Substitutions in a minibinder against an Actinomycetes transcription initiation protein

The target is a transcription initiation protein from Actinomycetes.

Target sequence: MKYVMFVVHEEDATDADHASAPDVEAWFAEMRDRGTYVSGTRLHERETATTIRVRGGEMVVSDGPFTEAKEWVAGFAVLECADLDEAIEVASKNPAAHYGRVEVRPIHSSDTFE

Starting binder sequence: PSESEEMMEEFQDLYIIMMIMIEIFIEMNGGNVSEEEIEAYIEQMLEVFRQMLSEDEFEMFLEFVEEKS

Computed backbone of the complex, before any changes:
Amino acid sequence: MKYVMFVVHEEDATDADHASAPDVEAWFAEMRDRGTYVSGTRLHERETATTIRVRGGEMVVSDGPFTEAKEWVAGFAVLECADLDEAIEVASKNPAAHYGRVEVRPIHSSDTFE
Amino acid sequence: PSESEEMMEEFQDLYIIMMIMIEIFIEMNGGNVSEEEIEAYIEQMLEVFRQMLSEDEFEMFLEFVEEKS
């Protein structure tokens, strides 16, 4: 069954959180060995991102993510897992779960979003 | 399934992912986003998808998205 794992970063993550996070290359190596990684990528974050909002007819342009909640979607991975328990296990090992959070949703393989 | 069918299934997955990311974007902005804001976010997502796909595949994905909309 396919799942999508969304990577959500938090600006409040400490240097200790980043230092204690697992290695992302080790995560990819495990996913490759298990055959759980299907596809995925990371969004370019703050340095090249420009946020544009139009509110009340006024354009607001800012650097970085769209939200002032200090969270943004930084990327995703499509996973092939046996069940939700495996998807949660896989996601919990991703370094982003240690300095931000990850969100996992099942993908209906025959359905389109409507 | 043929290679064409596998590519179409991959495009369906990417389309669903893009729709969910738009949903999350709308929720993060309190449910009030303009068409222009959604288009800007879609452009950011498409730039990332361009890195995942070949140039030809990306053009075919854009045609796939247009047919879905």

Nothing here is measured: every structure and every effect on binding is a model's prediction.

Per the model, E9→Y in the binder's first helix probably impairs recognition of the target. E9 forms a salt bridge with target K2, whereas the variant cannot be placed reliably on the target. Losing that charge pair is a plausible cause. The starting design remains the current lead.

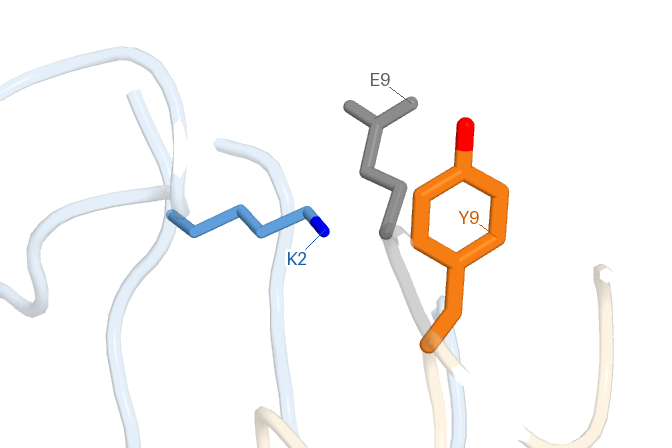
E9→Y beside target K2, with the old side chain gray, the new one orange and target residues blue. These views use one predicted model apiece and draw its polar contacts as dashes; some don't hold up in repeat predictions, and the text doesn't count them.

With I20→Y + I24→L + E67→K, the predicted interaction is reinforced. In helix 1, Y20 keeps the contacts with target F6 and R105, reaches target V4 and hydrogen-bonds to the backbone of target P106. L24 adds target R105 to its neighbors F6 and V73, while position 67 in helix 3 makes no lasting contact. Tyrosine's combination of ring and hydroxyl may suit this spot, but its share is not isolated. All three substitutions are carried forward.

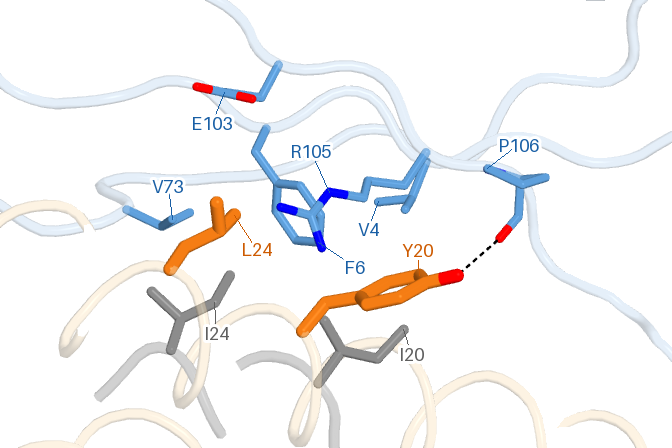
I20→Y + I24→L with target V4, F6, V73, E103, R105 and P106.

When D13→L + Q44→Y is modeled, the complex is essentially unaffected. L13 gives up the salt bridge to target K2 and gains contact with target V78. In helix 2, Q44 only grazes target L43, whereas Y44 lies against target W72 and A74 and hydrogen-bonds to the latter's backbone. Gains and losses may cancel, and neither substitution is kept.

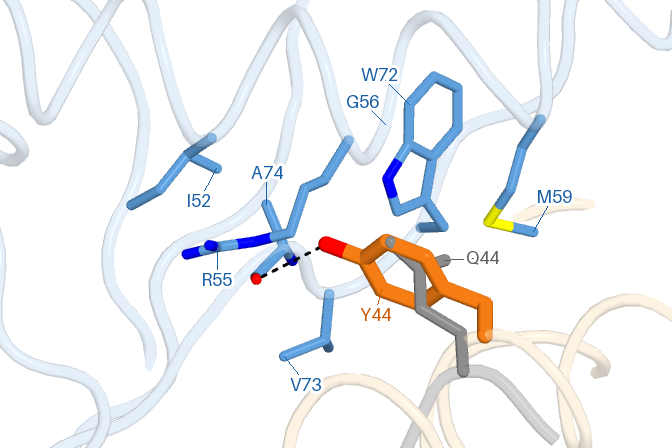
Q44→Y with target residues including W72, V73 and A74.

Relative to the current lead, M28→F + V48→D strengthens the predicted association. F28 occupies methionine's patch on target V8, E71 and W72. In helix 2, D48 keeps valine's contact with target L43, leaves target T41 and hydrogen-bonds to the backbone and side chain of target H44. That loop appears to welcome a hydrogen-bond acceptor, though the ring at 28 may also contribute. This variant becomes the current lead.

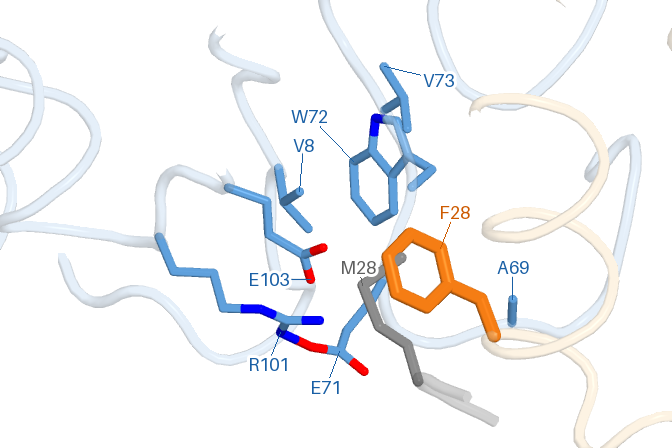
M28→F with target residues including V8, E71 and W72.

The I17→V variant is predicted to bind about as strongly as the current lead. Valine, one carbon smaller, still rests on target strand residues V4, F6 and F76 but no longer reaches target I107, a contact that seems dispensable. The substitution is not adopted here.

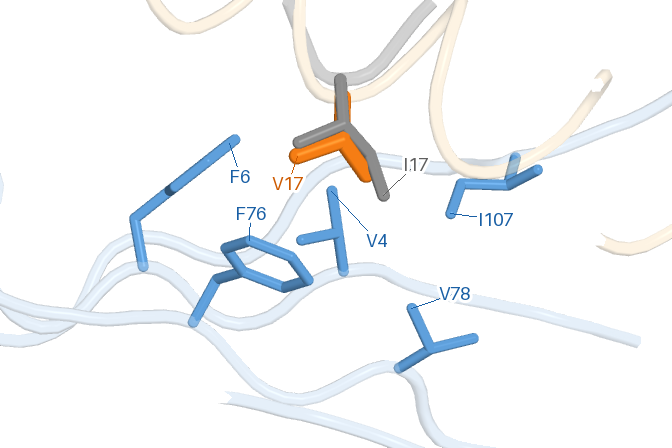
I17→V with target V4, F6, F76, V78 and I107.

According to the model, F49→Y in helix 2 probably weakens recognition of the target. Either ring touches target F76, but binder D48 loses its hydrogen bond to the target H44 backbone, and binder M21 shifts from target L43 to V73. The added hydroxyl may fit poorly in these nonpolar surroundings and disturb its neighbors. F49 stays.

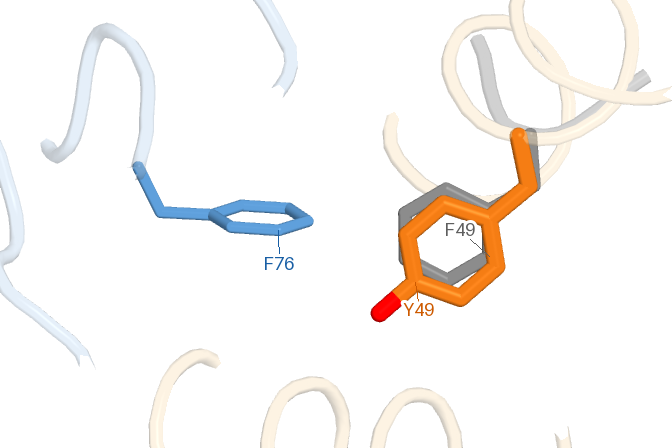
F49→Y beside target F76.

With I17→N + Y41→F + D48→E, the computed interaction is severely undermined. No dependable bound arrangement emerges, so only the old contacts offer clues. Asparagine brings a polar amide to where I17 meets target V4, F6, F76 and I107. Glutamate lengthens the side chain bonded to target H44, and F41 removes a hydroxyl from the ring touching target F66. The damage cannot be assigned to any one substitution, and all are dropped.

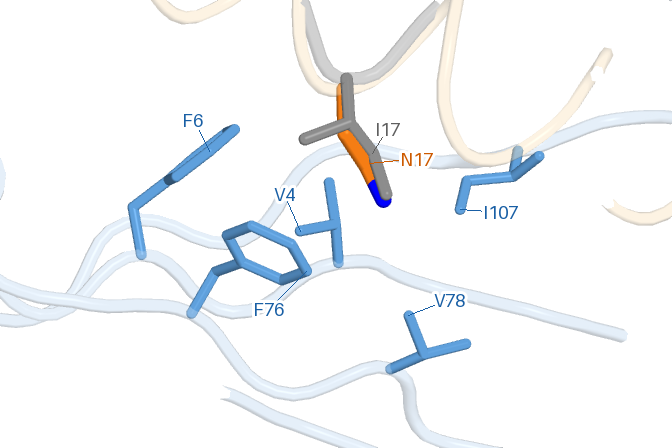
I17→N, laid onto the earlier design's pose, with target V4, F6, F76, V78 and I107.

Modeling M7→L + I17→V leaves the complex about as stable as before. Position 7 in helix 1 has no persistent target contact with either side chain, and V17 again gives up only target I107. The current lead stands.

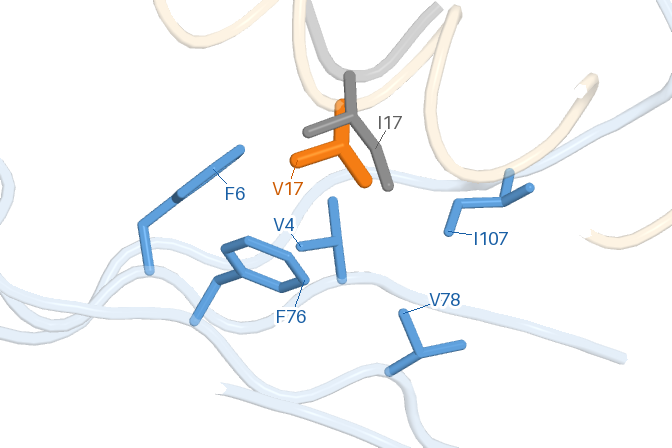
I17→V among target V4, F6, F76, V78 and I107.

Compared with the current lead, I17→V + M21→L tightens the predicted association. In helix 1, L21 retains methionine's contacts with target F6, L43 and F76 and adds V73, while V17 behaves as before. Since I17→V alone is neutral, the gain probably comes from leucine, whose branched side chain may fill this hydrophobic patch better, at least alongside valine. Both substitutions are carried forward.

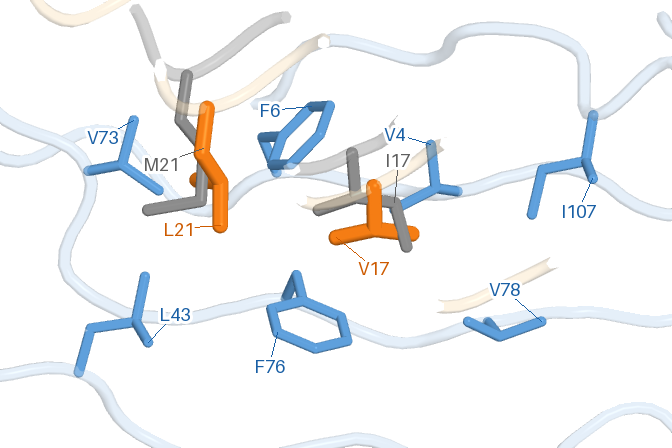
I17→V + M21→L with target V4, F6, L43, V73, F76, V78 and I107.

The L21→E variant is predicted to bind far less strongly than the current lead. Leucine sits among target F6, L43, V73 and F76, and with glutamate the model finds no convincing placement. Burying a charge among nonpolar side chains is probably too costly. L21 stays.

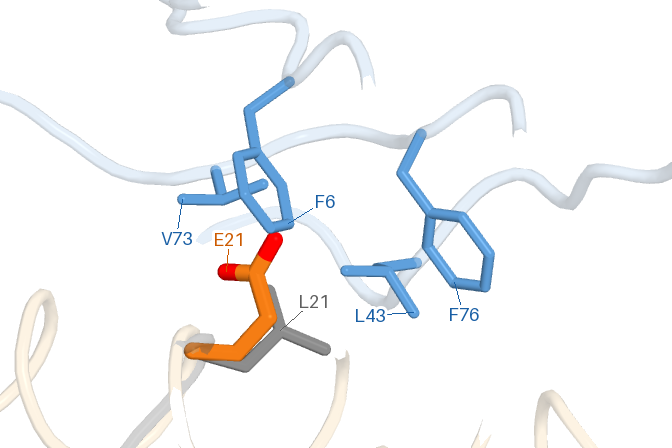
L21→E, laid onto the earlier design's pose, with target F6, L43, V73 and F76.

Per the model, F25→V + M52→I probably leaves recognition of the target intact. V25 in helix 1 keeps target F66 but loses T67, and I52 in helix 2 keeps target G40 and T41 but loses S39 and F76. Binder E37 picks up target F66, perhaps offsetting the reduced packing. Neither substitution is kept.

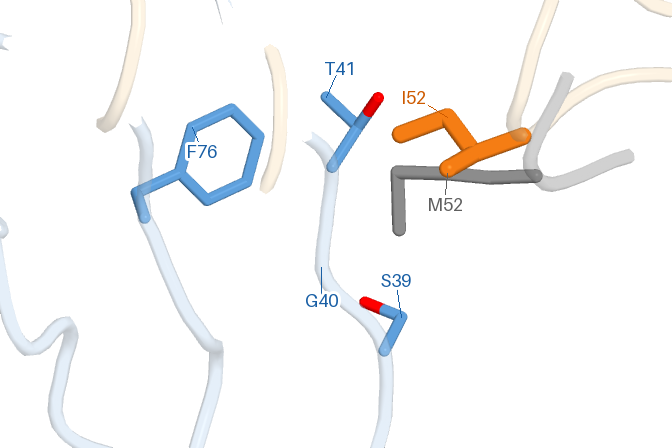
M52→I with target S39, G40, T41 and F76.

With L53→F in a binder loop, the modeled interaction is reinforced. Neither residue touches the target consistently, so direct contacts do not explain the result. Elsewhere, binder Q44 gains a hydrogen bond to target H44 and binder F49 reaches target L43, suggesting that the larger ring adjusts how helix 2 sits. F53 joins the current lead.

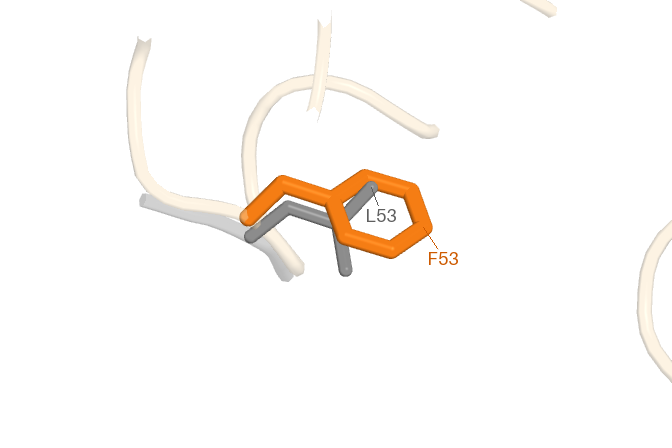
L53→F, with no target residue near enough to draw.

When Y20→L + D48→V + F53→L is modeled, the complex is greatly destabilized. L20 loses target V4 and the hydrogen bond to the target P106 backbone. V48 exchanges its hydrogen bonds with target H44 for contact with target T41, and L53 reverses the preceding gain. The lost polar contacts probably matter, though the effects are not separated. The variant is discarded.

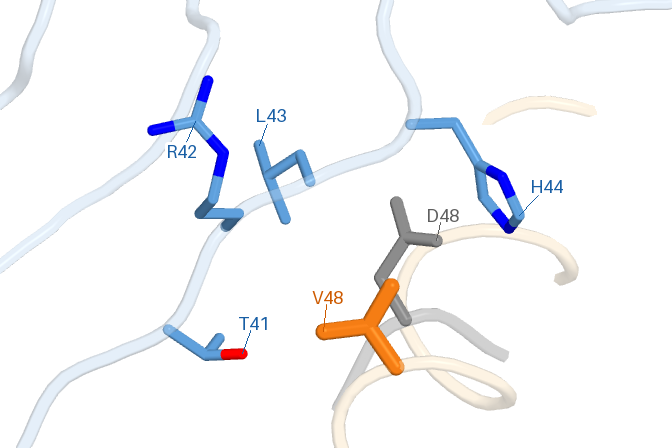
D48→V with target T41, R42, L43 and H44.

Relative to the current lead, E10→K + E37→Q + D48→S hardly alters the predicted association. Position 10 stays off the interface, and Q37 only brushes target F66 and T67, where E37 rests against F66. S48 keeps the hydrogen bond to the target H44 backbone while losing the one to its side chain, hinting that the backbone bond matters more than the charge. None is adopted.

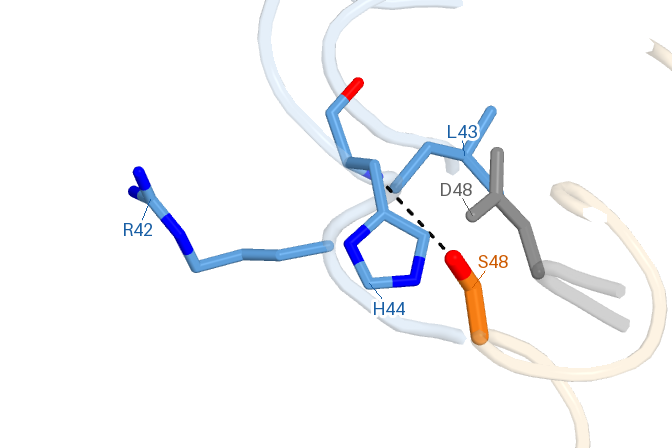
D48→S with target R42, L43 and H44.

The M19→K variant is expected to bind about as strongly as the current lead. Position 19 in helix 1 has no stable target contact before or after, which may be why it tolerates a charge. M19 stays.

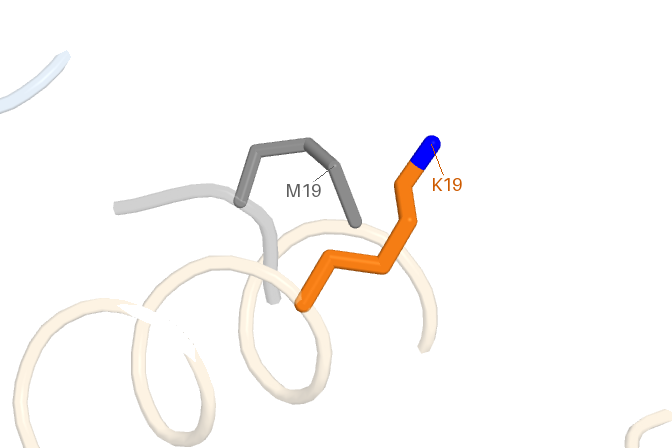
M19→K, with no target residue near enough to draw.

According to the model, Y20→L + Q44→H probably impairs recognition of the target. L20 again loses target V4 and the backbone bond to target P106. The binder's new histidine gives up glutamine's hydrogen bond to target H44 and lies against target F66 instead. Either loss could be responsible, and neither substitution is kept.

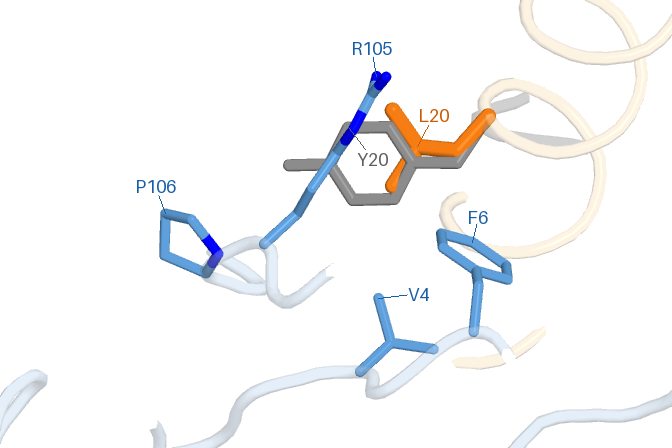
Y20→L with target V4, F6, R105 and P106.

The best design overall carries I17→V + I20→Y + M21→L + I24→L + M28→F + V48→D + L53→F + E67→K. It is predicted to bind far better than the starting design, with a confidently modeled interface.

Final sequence: PSESEEMMEEFQDLYIVMMYLIELFIEFNGGNVSEEEIEAYIEQMLEDFRQMFSEDEFEMFLEFVEKKS

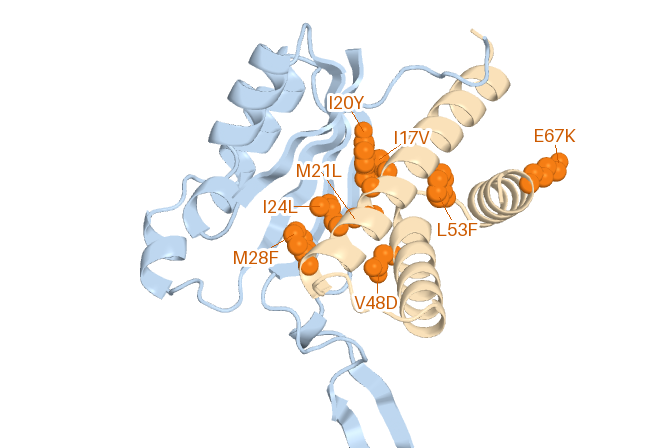
The final complex, with the target pale blue, the binder pale orange and side chains that differ from the start as orange spheres.

The predictions favor a binder that covers the target's strand residues V4, F6, V73 and F76 with a nonpolar face: valine or isoleucine at binder position 17, leucine at 21 and phenylalanine at 49. Binder L24 and F28 extend that face, though neither is tested alone, and F53 seems to help indirectly.

Around this core, the model favors polar partners: binder E9 for target K2, binder Y20 for the target P106 backbone, and a short acceptor such as aspartate or serine at binder position 48 for the target H44 backbone. The evidence for positions 20 and 48 comes only from combined substitutions. The predictions argue against a buried charge at 21, tyrosine at 9 or 49 and, less certainly, a polar residue at 17 or side chains at 20 and 48 that cannot form hydrogen bonds.